# A minibinder against a Streptomyces HEAT repeat protein

How do you grip a row of greasy side chains with charges scattered around its rim? That was the problem posed by this site on a HEAT repeat domain-containing protein from Streptomyces. Its helices offered leucines, valines and a phenylalanine, bordered by acidic and basic residues. Every structure and binding outcome you will meet here was predicted by computer, and none was measured.

Here is the target: MTARGEDILAYLESAITAREEAALGTLDRVARAAMRKGDQPPKWTSVPGTGEIRDADETATLRVKFAWADEIRHIVANDPASVLRRCAADRKLIEVLTSILKNGDKLERSVARFSLKLLAEGYGWTEGER

And here is the 69-residue starting binder: SDDDEERQARFNAELEALLARMKREFPQATDEELEELRRAVTGFPSGPTDSERILEILYQTFASRMRAQ

Co-folded model of the target and the binder:
Amino acid sequence: MTARGEDILAYLESAITAREEAALGTLDRVARAAMRKGDQPPKWTSVPGTGEIRDADETATLRVKFAWADEIRHIVANDPASVLRRCAADRKLIEVLTSILKNGDKLERSVARFSLKLLAEGYGWTEGER
Amino acid sequence: SDDDEERQARFNAELEALLARMKREFPQATDEELEELRRAVTGFPSGPTDSERILEILYQTFASRMRAQ
């Protein structure tokens, strides 16, 4: 593991944690406690004809009072459940990549370094000022 | 070695197929991004022991990056 690789991993941990915390922050204390027991947050869904976005469960909690159609599509695709699912998948991928950095051959380690940088860039990592 | 060269040639062919697939699945991907990926995994004396695993990792990483855009 290089110093640059440690920086990228630390950035990923911080950035993913921030996304997870923001997604969980949309939930009240009861819903967050339920998630610790393995429940999932409700998907967000559009309400036809209204511009509204609501929880897809029986509560139908209002999440957005009004948005335009393209905004609705974007917001729903990036609801808390979707964000948490993507973060979990990226964490599993990071575990695999870290294992390859430790145990892989030269080409495999190059793939892992490139992949970690690419993931980090998706979370806002930059190679620094030029 | 002949075995090293054969593994490298096979990996290179599989990599080109993967790059073509990714360009089709992610039209927003630029040629520069795909070339950067190619450069990261070429120039080694032999291909990977498990090219299927490596190609799947590259695909999953790239897909994740494309969804983040």
């Amino acid at each position: 593991m290089t110093a640059r690789g440690e920086d990228i991993l630390a950035y990923l941990e911080s950035a993913i944690t921030a996304r997870e915390e923001a997604a969980l922050g949309t939930l009240d204390r009861v819903a967050r406690a339920a998630m610790r027991k393995g429940d999932q947050p409700p998907k967000w869904t559009s309400v036809p004809g209204t511009g509204e976005i609501r929880d897809a469960d029986e509560t139908a909690t209002l999440r957005v009072k009004f948005a335009w159609a393209d905004e609705i599509r974007h917001i729903v695709a990036n609801d808390p459940a979707s964000v948490l699912r993507r973060c979990a998948a990226d964490r599993k991928l990071i575990e695999v990549l870290t294992s390859i950095l430790k145990n892989g051959d030269k080409l495999e380690r190059s793939v892992a370094r490139f992949s970690l940088k690419l993931l980090a860039e998706g979370y806002g990592w930059t190679e620094g000022e030029r | 070695s002949d075995d090293d060269e054969e593994r490298q040639a096979r990996f290179n062919a599989e990599l080109e197929a993967l790059l073509a697939r990714m360009k089709r699945e992610f039209p927003q991907a630029t040629d520069e991004e795909l070339e950067e990926l190619r450069r990261a995994v070429t120039g080694f004396p032999s291909g990977p022991t498990d090219s299927e695993r490596i190609l799947e990792i590259l695909y999953q990483t790239f897909a994740s990056r494309m969804r983040a855009q």

The binder met the site mainly through its second helix, its third helix and the loop between them. In each round, a script made substitutions in the current lead, the best design up to that point, and the variant was compared with that lead.

## The first and third helices

Round one combined F11Y and I54N. The binder's F11, in the first helix, had rested on the target's L107, and I54, in the third, on the target's E108 and V111. The variant was predicted to lose a great deal of affinity, and the model could not place it reliably. Both substitutions brought polar groups to nonpolar contacts, so either could have been responsible.

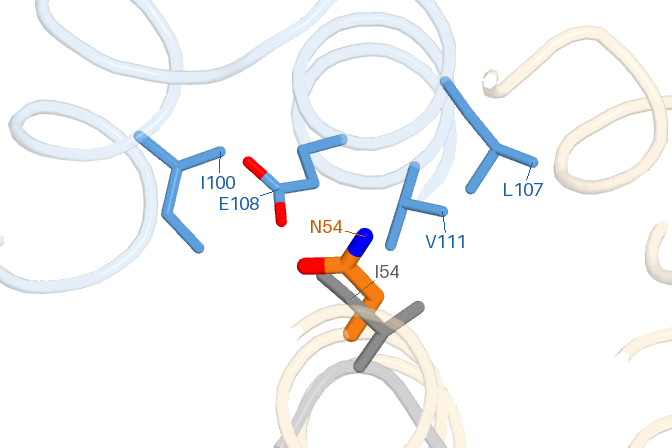
I54N laid onto the starting pose near I100, L107, E108 and V111, with the old side chain gray, the new one orange and target residues blue. Throughout, dashed lines are the polar contacts of just the one model drawn; the text goes by what most predictions agree on, which may be fewer bonds.

Round two was T61Y. This third-helix threonine had hydrogen-bonded to the target's S115 and packed against S115, L118 and L119. Upon T61Y, the modelled complex formed far less readily, and no dependable pose emerged. A tyrosine ring was probably too bulky for so close an approach between helices.

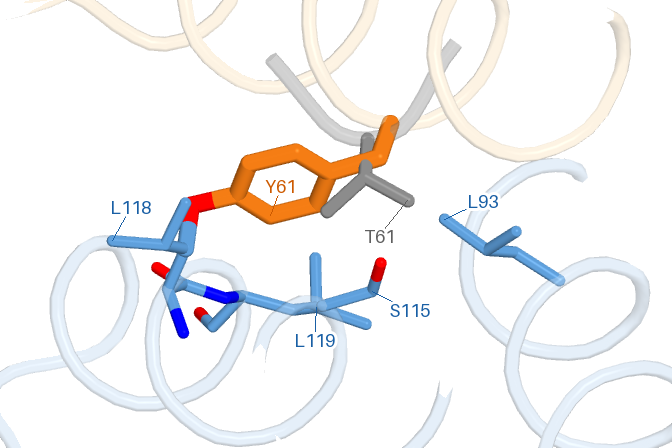
T61Y beside the target's L93, S115, L118 and L119.

## The loop and the third helix

Round three made G47A in the binder's loop, where the glycine had only grazed the target's L107. The prediction was that G47A probably impaired binding. Alanine found no stable contact. The binder's I57 and Q60 picked up the target's V96 and L93, but F11 left L107 and T61 lost its hydrogen bond. Glycine allows backbone angles that other residues resist, and the loop may have relied on that.

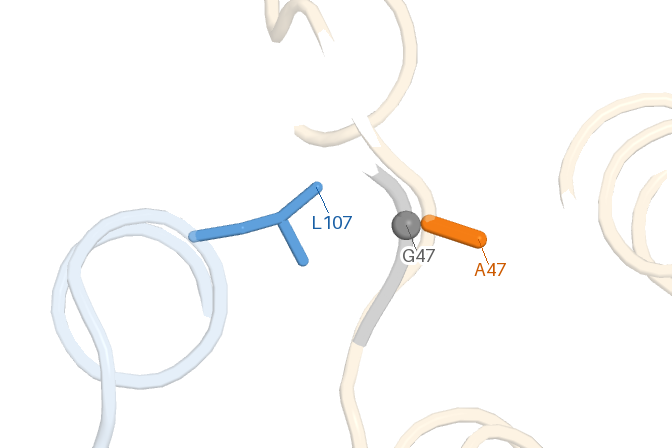
G47A near the target's L107.

Round four was L58S, at a third-helix leucine that had packed on the target's V111. With L58S introduced, binding was expected to weaken sharply, and the binder had no convincing placement. Small, polar serine presumably could not fill leucine's nonpolar space.

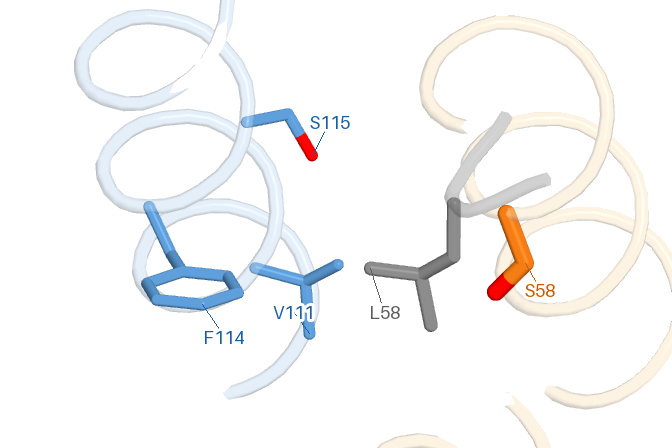
L58S with the target's V111, F114 and S115.

Round five paired F44W with T61Y. The loop's F44 had lain across the target's K106, L107 and S110, while T61 had met S115, L118 and L119. This variant was predicted to lose much of its affinity, again without a reliable pose. T61Y had done that alone, so we learned little about the tryptophan.

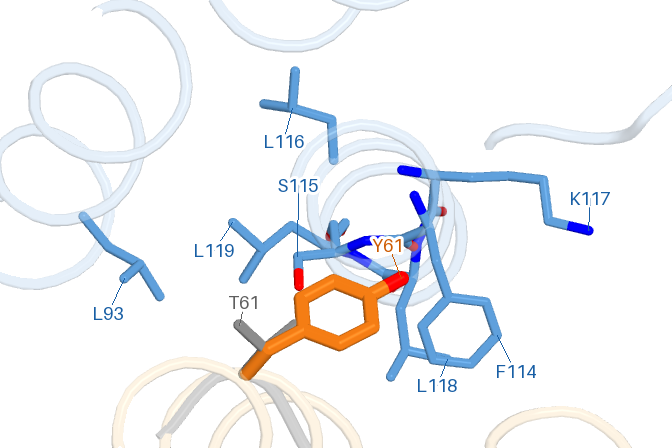
T61Y laid onto the starting pose, among target residues including L93, S115, L118 and L119.

Round six was R65K, near the end of the third helix. Arginine had packed on the target's L118 and formed a salt bridge with E121. Upon R65K, the modelled complex formed more readily, and this variant became the current lead. Lysine kept those interactions and also packed against E121. Elsewhere, the binder's Q60 and T61 reached the target's L93, while F11 let go of L107 and T61 of L118. Lysine's slimmer tip may have fitted this edge better while preserving the charge pair.

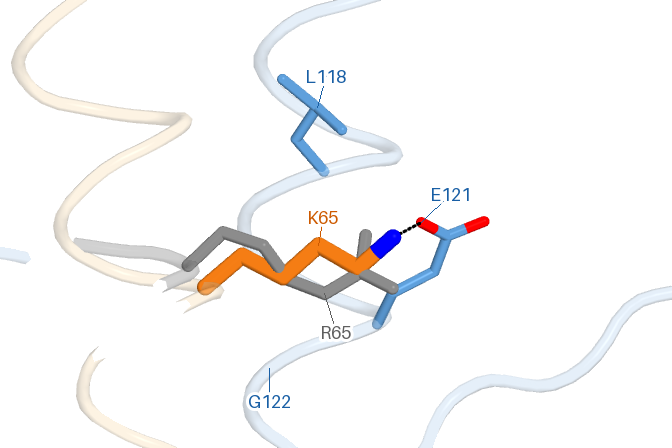
R65K beside the target's L118, E121 and G122.

Round seven brought F44L and G47V into the loop, where F44 had covered the target's K106, L107 and S110, and G47 had brushed L107. By the prediction, the pair probably impaired binding severely. Leucine no longer reached S110, and valine hardly met L107. The binder's T49 gained hydrogen bonding to the target's D105, but in the second helix A40 lost its backbone hydrogen bond to S110 and V41 came off V111. Replacing G47 may have strained the loop again, though F44L could have contributed.

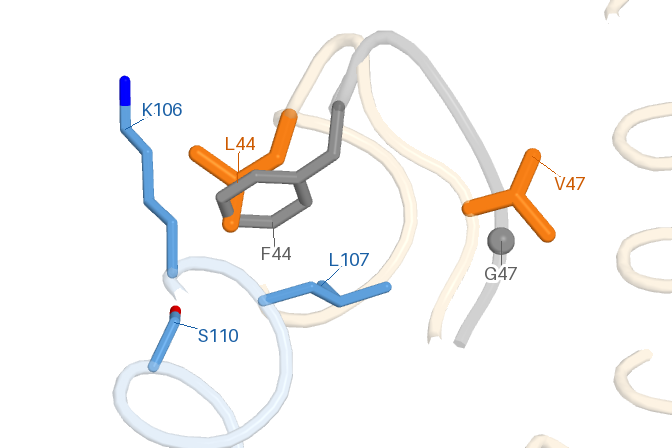
F44L and G47V with the target's K106, L107 and S110.

## Along the third helix

Round eight was L58F, at the leucine facing the target's V111. With L58F in the binder, binding was expected to weaken greatly. The ring still touched V111, but the binder's V41 no longer did, and T61 lost its hydrogen bond to S115. Being nonpolar was apparently not enough, and the wider ring may have displaced its neighbours.

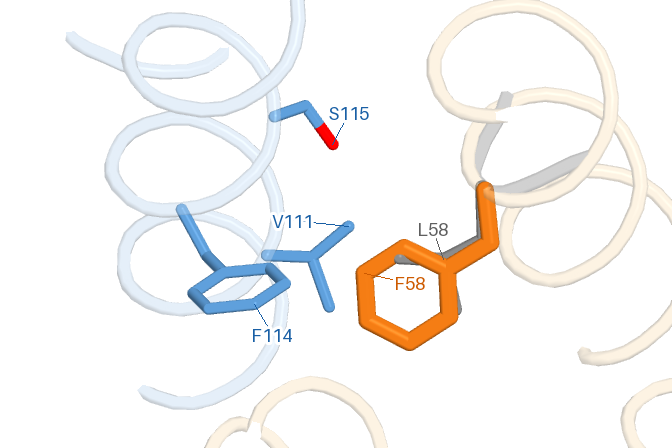
L58F against the target's V111, F114 and S115.

Round nine combined F62W and K65N. Both old residues had packed on the target's L118, and K65 had also paired with E121. The variant was predicted to lose affinity. Tryptophan stayed on L118, and asparagine packed there and hydrogen-bonded to its backbone, but the salt bridge was gone. The binder's F11 and T61 regained L107 and L118, while R53 left the target's I100, Q60 left L93 and T61 lost its hydrogen bond. The missing charge was a plausible cause, but so was the larger ring.

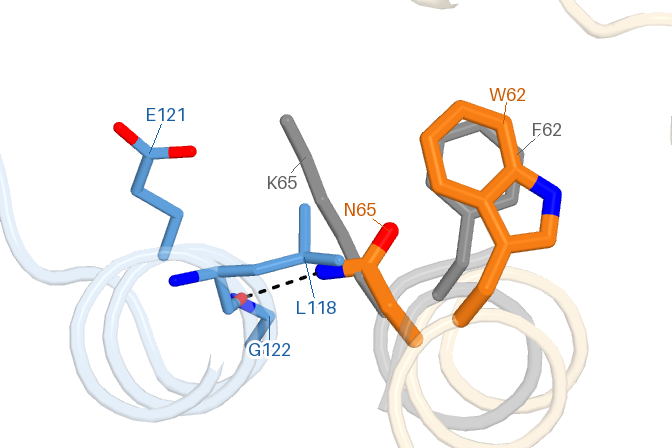
K65N and F62W near the target's L118, E121 and G122.

Round ten was S64G, at a serine that had hydrogen-bonded to the target's D90. Upon S64G, the modelled complex formed less readily. Glycine held no lasting contact, and the binder's Q60 slipped off L93, although T61 regained L118. Losing the hydroxyl probably mattered, and glycine also tends to loosen a helix.

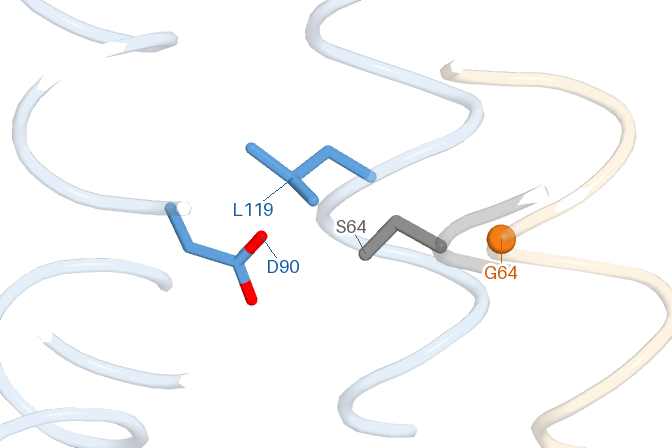
S64G with the target's D90 and L119.

Round eleven made S64T and K65L, at the residues paired with the target's D90 and E121. In the model, the combination probably impaired binding badly. Threonine packed on L119 instead of bonding to D90, and leucine touched L118 and E121 with no charge to offer. The binder's Q60 and T61 left L93, and T61 lost its hydrogen bond while regaining L118. Extra nonpolar contact seemed a poor trade for the polar pairings, though the two substitutions could not be separated.

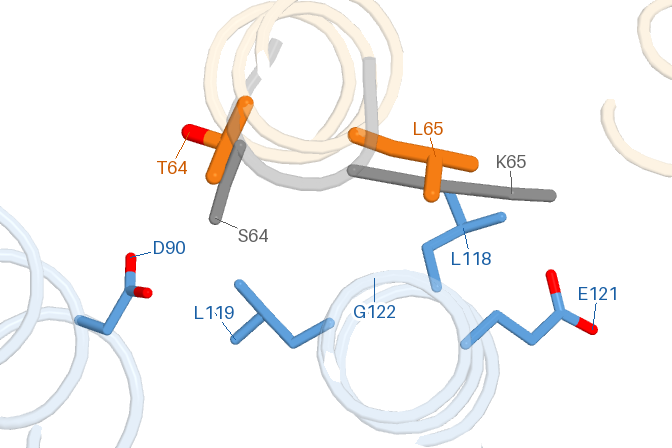
K65L and S64T among the target's D90, L118, L119, E121 and G122.

Round twelve was L58K, again opposite the target's V111. With lysine introduced, binding was expected to fall steeply, and no trustworthy pose was found. Burying a charge there was probably costly. Together with serine and phenylalanine, this suggested that the position needed both leucine's greasiness and its shape.

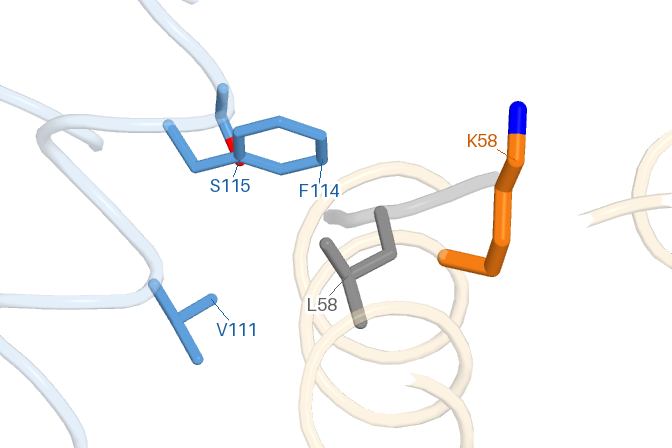
L58K near the target's V111, F114 and S115.

Round thirteen was I57R, where the binder's isoleucine had packed on the target's V96. The I57R variant was predicted to suffer a large loss of affinity and could not be placed with confidence. A long, charged side chain was likely a poor match for that nonpolar surface.

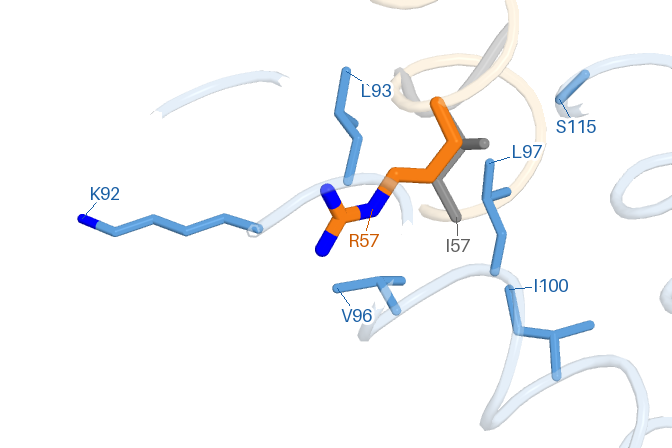
I57R laid onto the current lead's pose, near target residues including K92, L93, V96 and I100.

## Around the target's L107 and S115

Round fourteen combined F44P and P48G in the loop. F44 had covered the target's K106, L107 and S110, and P48 had rested on L107. Upon these substitutions, the modelled complex formed more readily, and the variant became the current lead. The new proline only skimmed L107, and the glycine only skimmed E108. However, the binder's P45 and F11 now packed on L107, and S46 hydrogen-bonded to the target's D105. Changing where the loop was stiff and where it was flexible may have let it settle differently, but neither substitution could be credited alone.

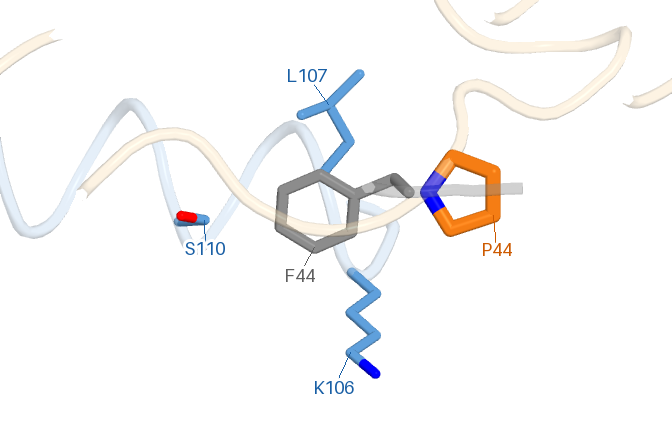
F44P with the target's K106, L107 and S110.

Round fifteen was T61A. In the current lead, this threonine had packed on the target's S115 and hydrogen-bonded to it. The prediction was that T61A probably improved binding, and it was carried forward. Alanine gave up the hydrogen bond but packed on both S115 and L118. Set beside the tyrosine result, this suggested that small size counted for more than a hydroxyl. Alanine is also a good helix former.

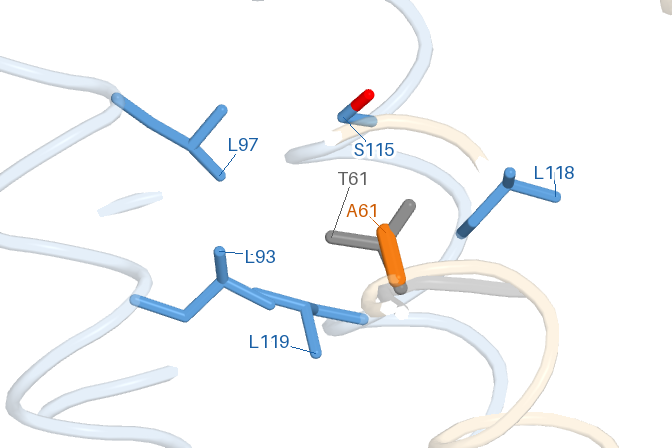
T61A among the target's L93, L97, S115, L118 and L119.

Round sixteen was F11L, at the first-helix ring resting on the target's L107. With F11L introduced, binding was expected to stay about the same, and the current lead was retained. Leucine scarcely reached L107, while the binder's R53 picked up the target's I100. The ring's contact had come and gone in earlier rounds and was probably peripheral.

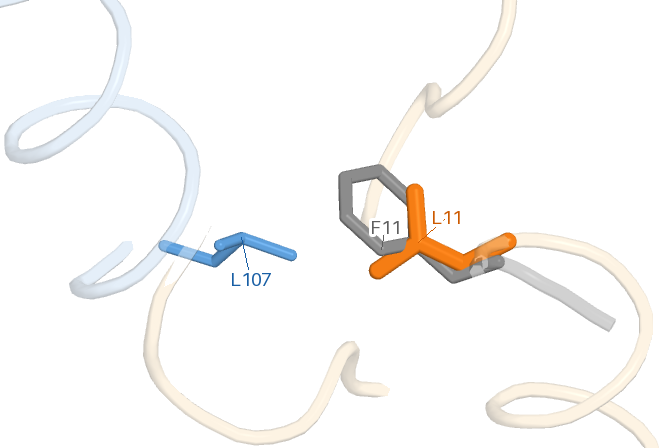
F11L near the target's L107.

Round seventeen was P45M, at the loop proline packed on the target's L107. The P45M variant was predicted to keep its affinity, so it was not adopted. Methionine packed on L107 too, suggesting that either nonpolar side chain could serve.

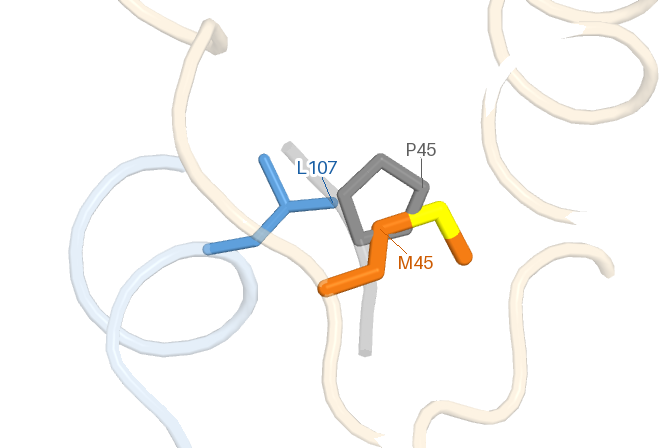
P45M beside the target's L107.

## What this target wants

The best design came from round fifteen and carried F44P, P48G, T61A and R65K. Its predicted binding was far better than the starting binder's, and its interface was modelled with confidence.

Here is its sequence: SDDDEERQARFNAELEALLARMKREFPQATDEELEELRRAVTGPPSGGTDSERILEILYQAFASKMRAQ

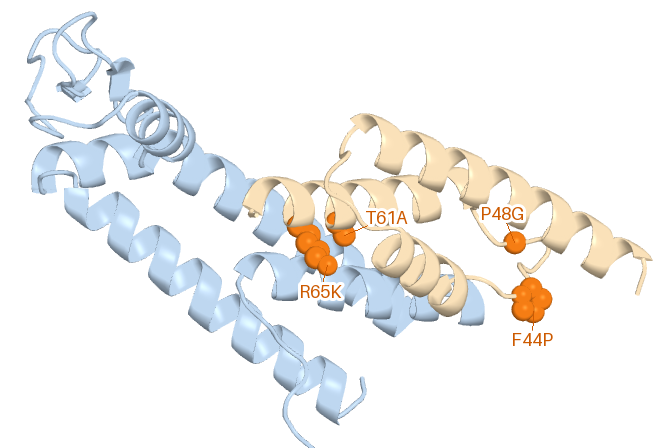
The whole final complex, with the target pale blue, the binder pale orange and side chains that differ from the start as orange spheres.

The predictions favored a closely fitted, nonpolar centre on the binder's third helix: I54 against the target's I100 and V111, I57 against V96, L58 against V111, and a small residue at 61 against S115 and L118, with F62 also on L118. The second helix, never varied, covered the target's F114 and paired E36 with the target's K117.

At the rim, they favored serine at binder position 64 for the target's D90, and lysine at 65 for E121. In the loop, they favored keeping G47 alongside the P44 and G48 combination, with S46 and T49 bonding to the target's D105. Binder positions 11 and 45 each tolerated another nonpolar residue.

What the predictions argued against was bulk at 61, charge at 57, a polar, charged or aromatic replacement for L58, a side chain at 47, and giving up the polar pairings at the rim.